The target was a CRM domain-containing protein from Thermoprotei, possibly a single domain of it: MSSEKEFRRKLERRDVNRIMSTEKAVIRIGVKGLTEGLLNEIKRQLNARGVIKIRVLKSVREKITEEDLKEFLRKINARIISRRGYVYLVAKT

The starting binder was a nanobody (VHH): QVQLVESGGGLVQAGGSLRLSCAASGRTDSIAIMGWFRQAPGKERESVAAIIVLIGRTHYADSVKGRFTISRDNSKNTVYLQMNSLKPEDTAVYYCAATNNLLGNPPSEYQYWGQGTQVTVSS

Co-folded model of the target and the binder:
Amino acid sequence: MSSEKEFRRKLERRDVNRIMSTEKAVIRIGVKGLTEGLLNEIKRQLNARGVIKIRVLKSVREKITEEDLKEFLRKINARIISRRGYVYLVAKT
Amino acid sequence: QVQLVESGGGLVQAGGSLRLSCAASGRTDSIAIMGWFRQAPGKERESVAAIIVLIGRTHYADSVKGRFTISRDNSKNTVYLQMNSLKPEDTAVYYCAATNNLLGNPPSEYQYWGQGTQVTVSS
Repeated sequence: MSSEKEFRRKLERRDVNRIMSTEKAVIRIGVKGLTEGLLNEIKRQLNARGVIKIRVLKSVREKITEEDLKEFLRKINARIISRRGYVYLVAKT
Repeated sequence: QVQLVESGGGLVQAGGSLRLSCAASGRTDSIAIMGWFRQAPGKERESVAAIIVLIGRTHYADSVKGRFTISRDNSKNTVYLQMNSLKPEDTAVYYCAATNNLLGNPPSEYQYWGQGTQVTVSS
């Protein structure tokens, strides 16, 4: 029982690590971000792909907190499932 | 292609309250920040309050903190400024403004402006 849980946890962590390190962001949030237009695009990508990478660009990193992004995503029933720096893996709730 | 219409200004005695409204219409899907500015006679236009529309995070000028509150109505593309404990020095024309730029702070970064509404606070 304990080994199976540990094995599943390691596999899930490996998959997230690989995705976060190798795939390009589907959505980039820059100075023209946090708009209804961007939110609608994120919703469309989530419906098509299930899980997406979102990158917060350097130009707005001090303006947009993780909490801001969480609140923004909540409007379309989405949540952050992993973060590496300013790159976030996002899925439907 | 965004229109902003302010309302709610008027004459009020010191210590009183007013609520300003700003209705946005047109291509509002690109708006990131809405804000309130004010300009008294002989003075430069100054920032009063701002809100990142979709997440509700706010910013206030030091001179109005604790007295003024910016808020939004998601269903009508409307932003409000509740002004409490008004002082004669709050007398100004108040302008609603909007920008698609998350880094917008000074008036020069705001693309859309309302016509303004007069607020007069008598002592």

Residues are numbered sequentially along each chain, without an antibody numbering scheme. All structures and binding outcomes described here came from computational prediction, and none was measured.

The site combined a target loop around V31 to T35, a second loop containing I64, and helical residues including E36, G37, K63, D68, E71 and F72. At the start, the binder's CDR1 formed backbone hydrogen bonds from D29 to target E36 and G37. CDR2 contributed the hydrophobic I52, L54 and I55, along with R57, which paired with target D68. In CDR3, N100, L102 and L103 lay along the target's V31 to L34 stretch, with the leucines also reaching K63.

## Mutant 1: L54R+R57N

The L54R+R57N mutant was predicted to bind far more weakly than the starting design. In CDR2, L54 had rested against target T35, E36 and F72, while R57 had formed a salt bridge with D68 and a hydrogen bond to the K63 backbone. The mutant could not be placed reliably. Putting a charge beside F72 or removing the partner of D68 could each have been responsible.

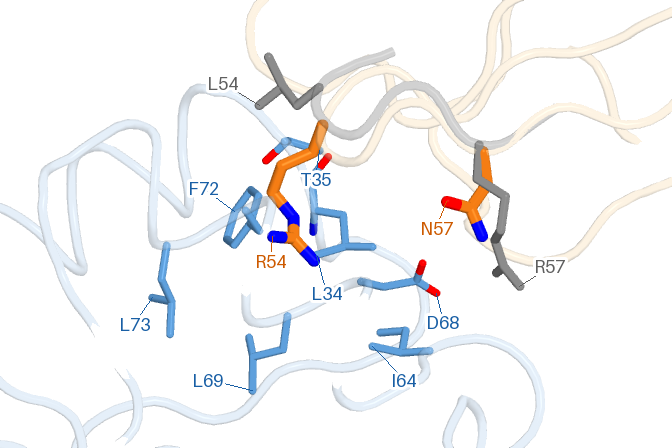
L54R+R57N laid onto the earlier design's pose near target T35, D68 and F72, with old side chains gray, new ones orange and target residues blue. Only one of the repeated predictions is pictured each time, with dashes for its possible hydrogen bonds; the text follows the consensus of the predictions, so the two can differ.

## Mutant 2: I52L

Introduced into CDR2, I52L lowered the predicted affinity. Isoleucine had nestled against target L34, whereas leucine only grazed it. The two are equal in size and similarly hydrophobic, so the contact probably depended on shape, with isoleucine branching closer to the backbone.

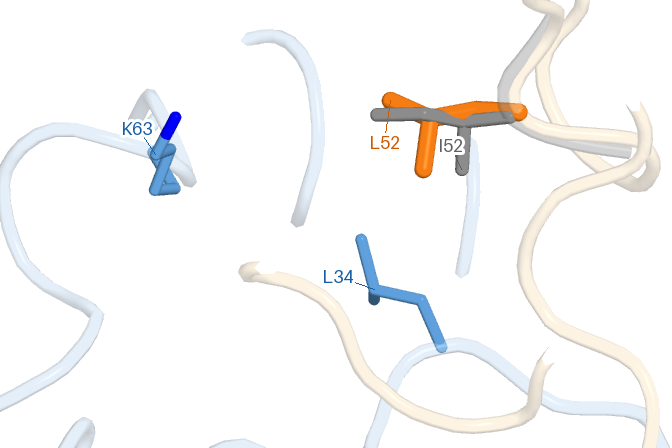
I52L with target L34 and K63.

## Mutant 3: L103P

With L103P in CDR3, modelled binding appeared diminished. Leucine had lain against target V31 and K63, but proline kept only a marginal contact with K63. A new contact between binder D29 and target E36 did not compensate. Proline's shorter reach or its constraint on the loop backbone may explain the loss.

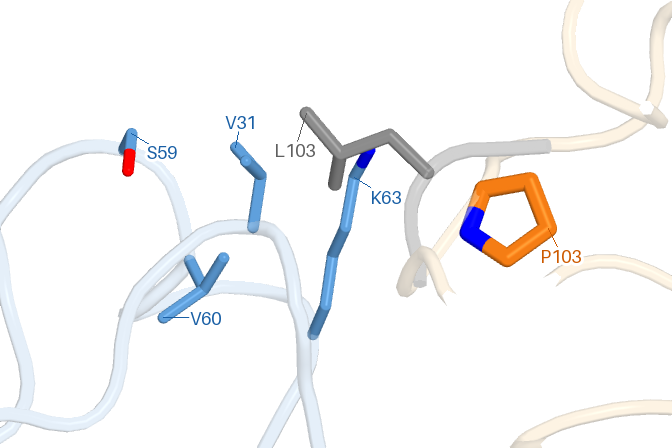
L103P with target V31, V60 and K63.

## Mutant 4: L102Y

For L102Y, predicted binding was far weaker than that of the best design so far, still the starting one. This CDR3 leucine had sat among target V31, G33, L34 and I64, with backbone hydrogen bonds involving V31 and K63. Tyrosine gave no dependable binding geometry, suggesting that its ring was too bulky for the space between the target loops.

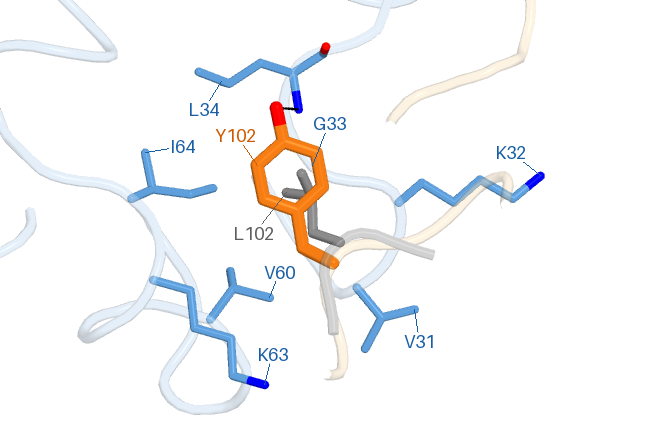
L102Y with target V31, G33, L34, K63 and I64.

## Mutant 5: L54F+R57H

Together, L54F+R57H severely compromised the computed affinity, and the complex became uncertain. Phenylalanine kept binder position 54 hydrophobic but may have crowded target T35, E36 and F72. Histidine, shorter than arginine and mostly uncharged, was unlikely to preserve the salt bridge to target D68. The two effects could not be separated.

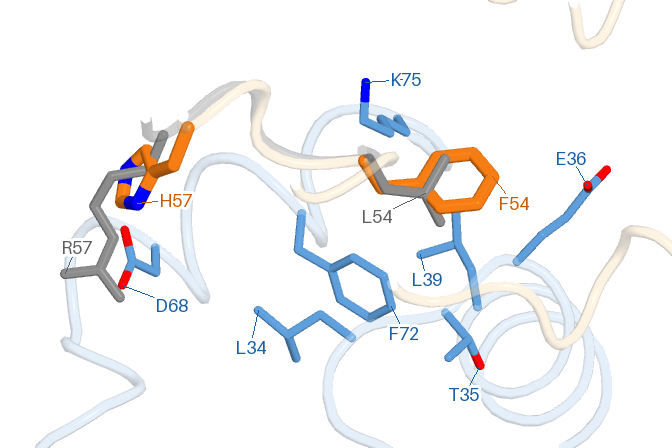
L54F+R57H with target T35, E36, D68 and F72.

## Mutant 6: D29N+A32T

In the presence of D29N+A32T, both in CDR1, predicted binding fell steeply and no convincing arrangement emerged. D29 had bonded to target E36 and G37 through its backbone, which asparagine could in principle also do. Binder A32 had just brushed target G33, L34 and T35. Threonine may have been too large there, or the aspartate may have helped shape the loop.

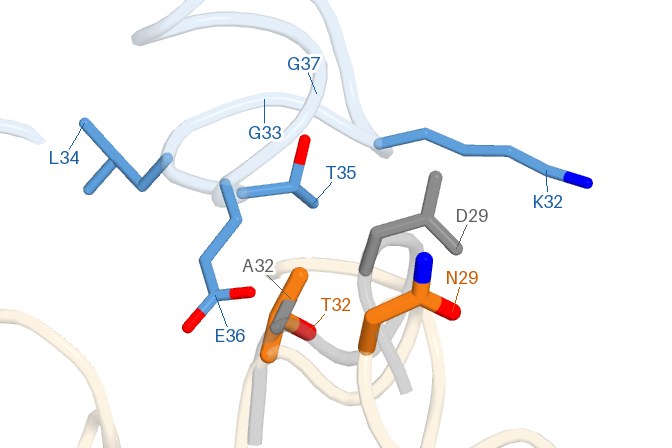
D29N+A32T with the target stretch from K32 to G37.

## Mutant 7: A32L+L103G

The A32L+L103G mutant was expected to bind much more weakly than the best design so far, and its position on the target was unresolved. It added bulk where binder A32 approached the target loop and removed the CDR3 side chain that had met target V31 and K63. Crowding, lost contact and a floppier CDR3 were all possible causes.

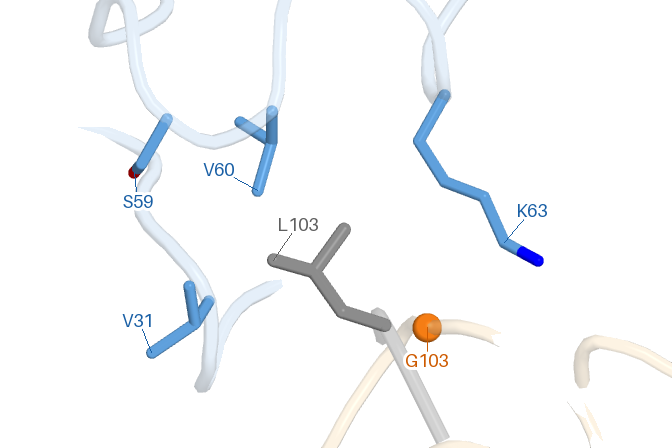
L103G from this mutant, laid onto the earlier design's pose, with target V31, V60 and K63.

## Mutant 8: N100D+N101G

Introducing N100D+N101G into CDR3 improved the predicted affinity, and this became the best design so far. N100 had leaned against target K32, and aspartate kept that contact while adding a salt bridge. N101 had only skimmed target V31. After the change, both D100 and G101 formed backbone hydrogen bonds with target G33.

Nearby contacts rearranged too. Binder A32 settled against target G33 and L34, and D29 against E36, while L102 lost its contacts with G33 and L34 and its backbone bond to V31. Glycine may have let the two backbones approach more closely, but neither mutation was tested alone.

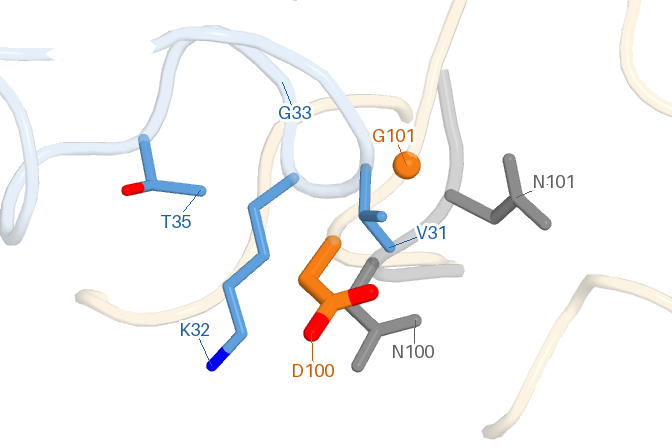
N100D+N101G with target V31, K32, G33 and T35.

## Mutant 9: I55N+G101T

With I55N+G101T, modelled binding was greatly diminished and lacked a well-defined geometry. In CDR2, I55 had covered target D68, E71 and F72, and polar asparagine was probably a poorer match for the aromatic ring. In CDR3, threonine put a branched side chain where glycine had bonded to the target G33 backbone. Either might have disrupted the interface.

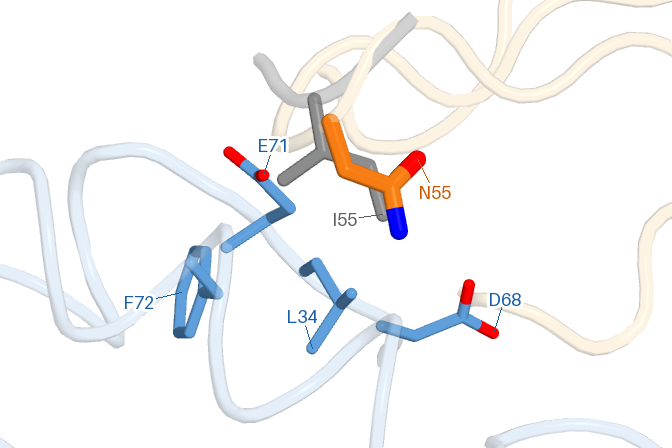
I55N from this mutant, laid onto the earlier design's pose, with target D68, E71 and F72.

## Mutant 10: S30W+L54H

Predicted binding of S30W+L54H was far weaker than that of the best design so far, with no trustworthy placement. In CDR1, S30 had made only glancing contact with target T35, and tryptophan added considerable bulk there. Histidine replaced the CDR2 leucine beside target F72 with a more polar ring. Losing that leucine was a plausible cause, though tryptophan may also have contributed.

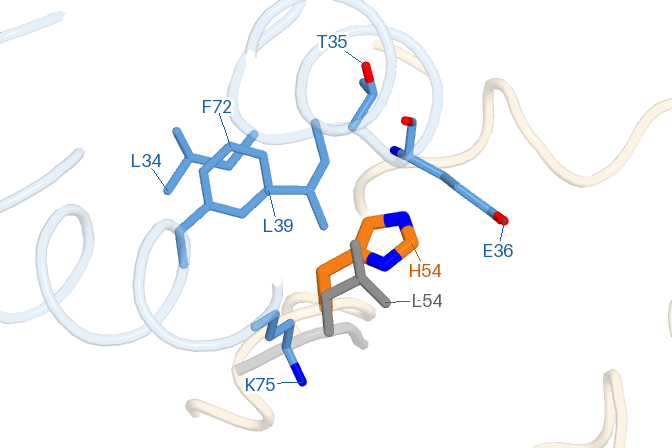
L54H from this mutant with target T35, E36 and F72.

## Mutant 11: S30Q

On its own, S30Q left the computed affinity about the same and was not kept. Like serine, glutamine hardly reached target T35, and binder D29 lost its close contact with target E36 at no evident cost. Position 30 seemed to lie at the rim, with room for a longer, flexible polar residue.

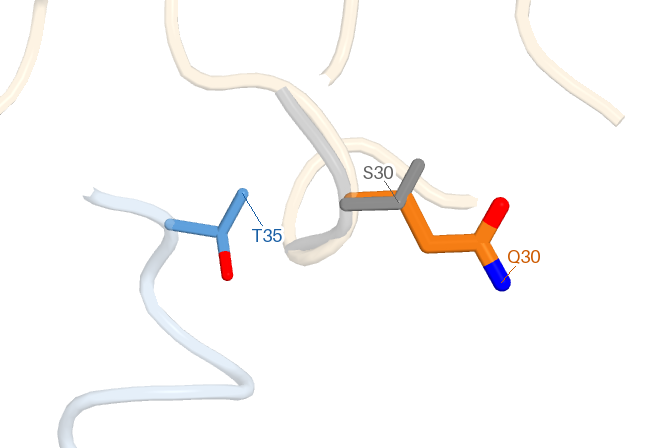
S30Q with target T35.

## Mutant 12: D100P

In the presence of D100P, predicted binding appeared essentially unaffected, and D100 was retained. Proline gave up the contact and salt bridge with target K32 but kept the backbone hydrogen bond to G33. This suggested that backbone placement in CDR3 mattered more than the charge pair, although proline's rigidity could have offset a loss.

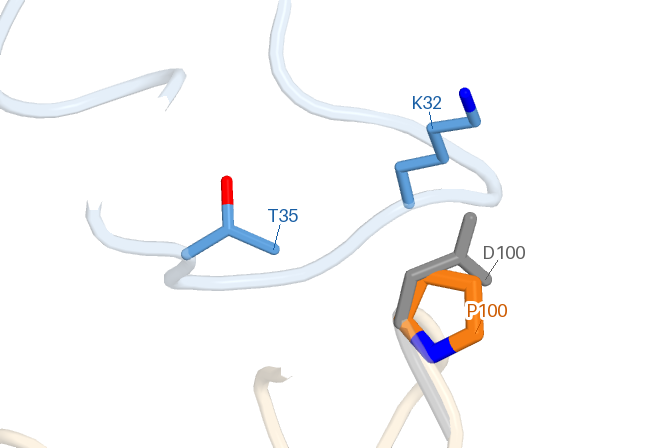
D100P with target K32 and T35.

## Mutant 13: D100Y+G101L

The D100Y+G101L mutant was predicted to bind far more weakly than the best design so far, and it could not be positioned with confidence. Both mutations put large side chains where CDR3 had bonded to the target G33 backbone. Since proline had been tolerated at binder position 100, crowding seemed a likelier cause than losing the salt bridge to target K32.

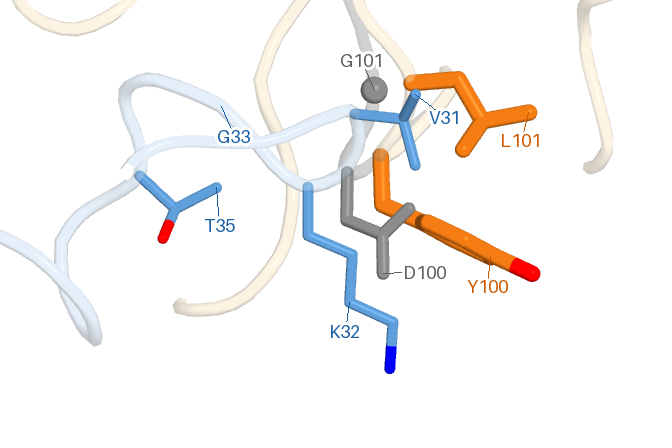
D100Y+G101L with target V31, K32, G33 and T35.

## Mutant 14: I33V

Introduced into CDR1, I33V raised the predicted affinity and was carried forward in the best design so far. Neither isoleucine nor valine at this binder position touched the target consistently, so the contacts did not explain the gain. The smaller side chain may have subtly changed how the binding loops sat.

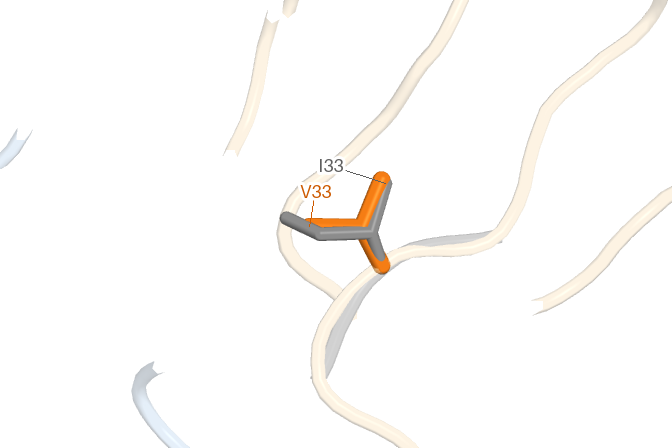
I33V, with no target residue close enough to be drawn.

## Mutant 15: A32F+G101S

With A32F+G101S, expected binding dropped sharply and the binder's placement became unreliable. Binder A32 had fitted against target G33 and L34, while G101 now lay in light contact with target V31 and G33. A phenyl ring probably had little room there, and serine may have restricted the CDR3 backbone. Their separate contributions remained unknown.

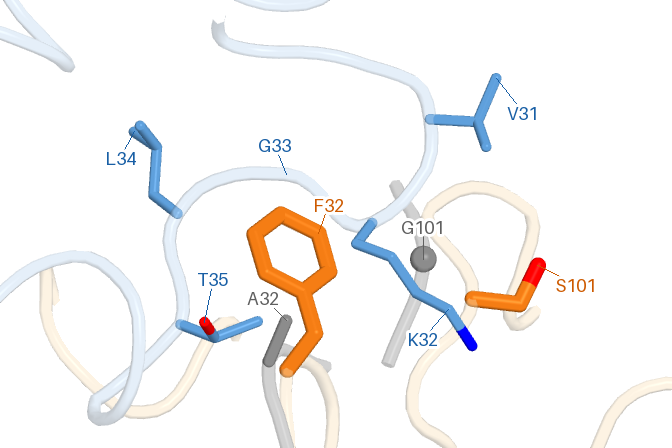
A32F+G101S with the target loop from V31 to T35.

## Mutant 16: I52G

For I52G, modelled binding was far weaker than that of the best design so far. Glycine kept no stable contact with the target, the binder shifted, and binder A32 also came away from target L34. Together with I52L, this suggested that L34 needed a well-fitted hydrophobic partner in CDR2, which also helped hold CDR1 in place.

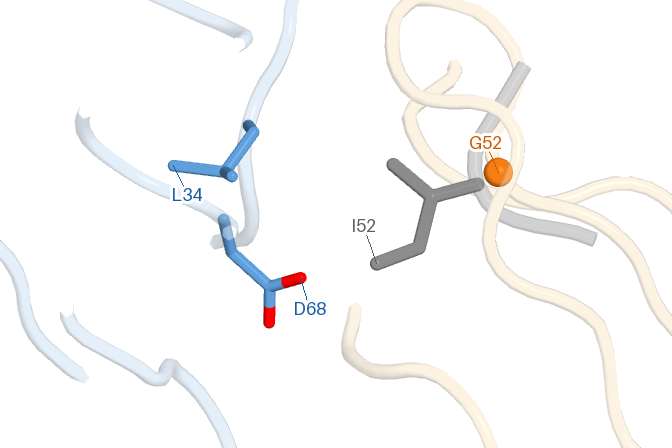
I52G with target L34 and D68.

## Mutant 17: L102S

Introducing L102S roughly conserved the predicted affinity, and the leucine was kept. By this stage L102 lay against target V60, K63 and I64, whereas serine contacted only K63. The extra hydrophobic contact apparently added little. This CDR3 position seemed more tolerant of shrinking than of enlargement, although tyrosine had been tried in an earlier design.

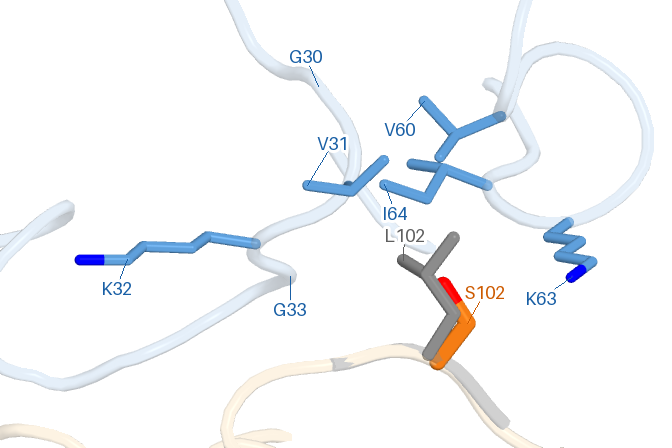
L102S with target V31, V60, K63 and I64.

## Mutant 18: D29E+L54G

In the presence of D29E+L54G, computed binding appeared much reduced, with no credible model of the complex. Glutamate kept the charge of binder D29 but lengthened the side chain near target E36 and G37. L54 had contacted target T35, E36 and F72, and by now also made a backbone hydrogen bond to K75. Glycine probably left a gap there, though the CDR1 mutation could have shared the blame.

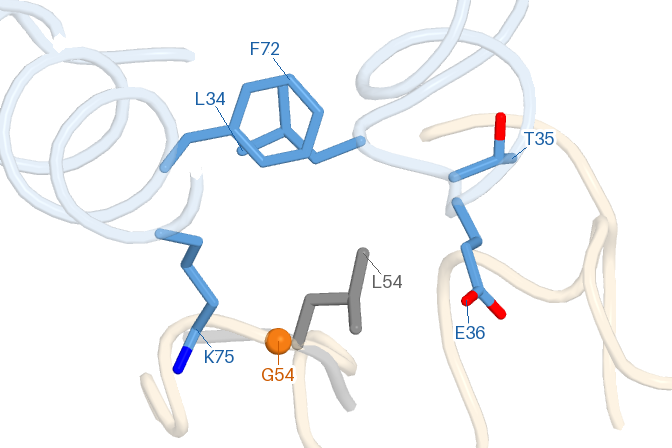
L54G from this mutant, laid onto the earlier design's pose, with target T35, E36, F72 and K75.

## Mutant 19: L103M

Predicted binding of L103M was on par with that of the best design so far, and the mutation was not adopted. Leucine at this CDR3 position now only skirted target K63, and methionine did likewise. Unlike proline, methionine preserved both approximate size and backbone freedom, which may explain why it was tolerated.

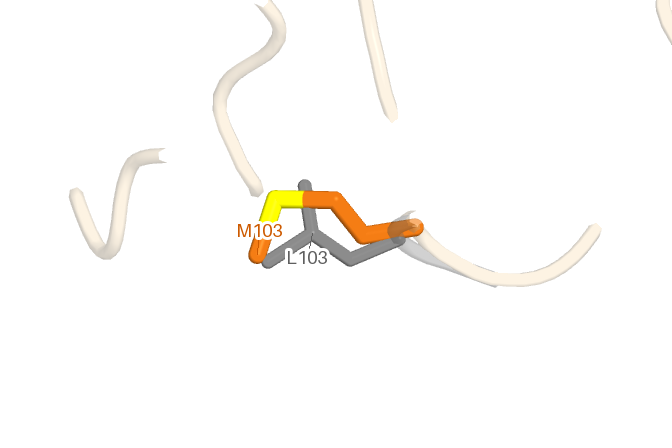
L103M, with no target residue close enough to be drawn.

## What the predictions favored

The best design overall carried I33V+N100D+N101G: QVQLVESGGGLVQAGGSLRLSCAASGRTDSIAVMGWFRQAPGKERESVAAIIVLIGRTHYADSVKGRFTISRDNSKNTVYLQMNSLKPEDTAVYYCAATDGLLGNPPSEYQYWGQGTQVTVSS

It was predicted to bind far better than the starting design, with a confidently modelled interface.

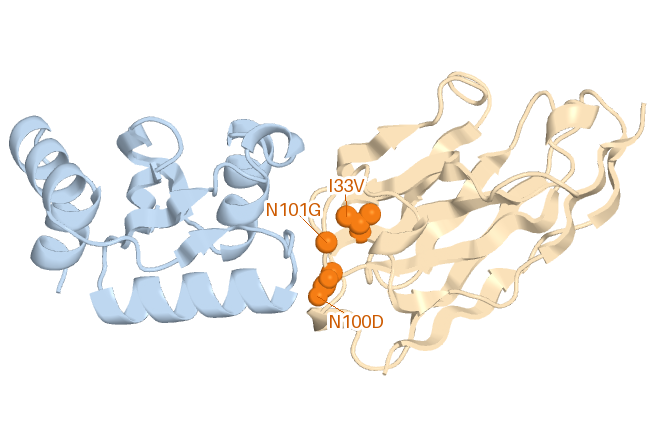
The whole final complex, with the target pale blue, the binder pale orange and side chains that differ from the start shown as orange spheres.

The predictions favored a hydrophobic CDR2, with I52 against target L34, L54 against T35, E36 and F72, and I55 against D68, E71 and F72. Beside them, R57 supplied a long, positive partner for target D68. The evidence was clearest for I52, because the other positions were only changed in double mutants.

Along the target's V31 to G37 stretch, the models favored backbone hydrogen bonds and small side chains. Binder D29 bonded to target E36 and G37, and D100 to G33, with A32 and G101 close by. Every mutant that enlarged binder A32 or G101 was predicted to be far worse, though each carried a second mutation. The salt bridge to target K32 seemed optional and was absent from the final model. Valine was preferred to isoleucine at binder position 33, with no direct contact to explain why.

The binder's periphery was more forgiving, accepting Q30, S102 and M103 without predicted gain. Binder N105 hydrogen-bonded to target K63, and framework R72 and K76 lay near the like charge of target K75, but none of these was tested. Overall, the predictions favored preserving the CDR2 side chains and keeping the approach to target G33 uncluttered, while avoiding leucine or glycine at binder position 52, tyrosine at 102 and proline at 103.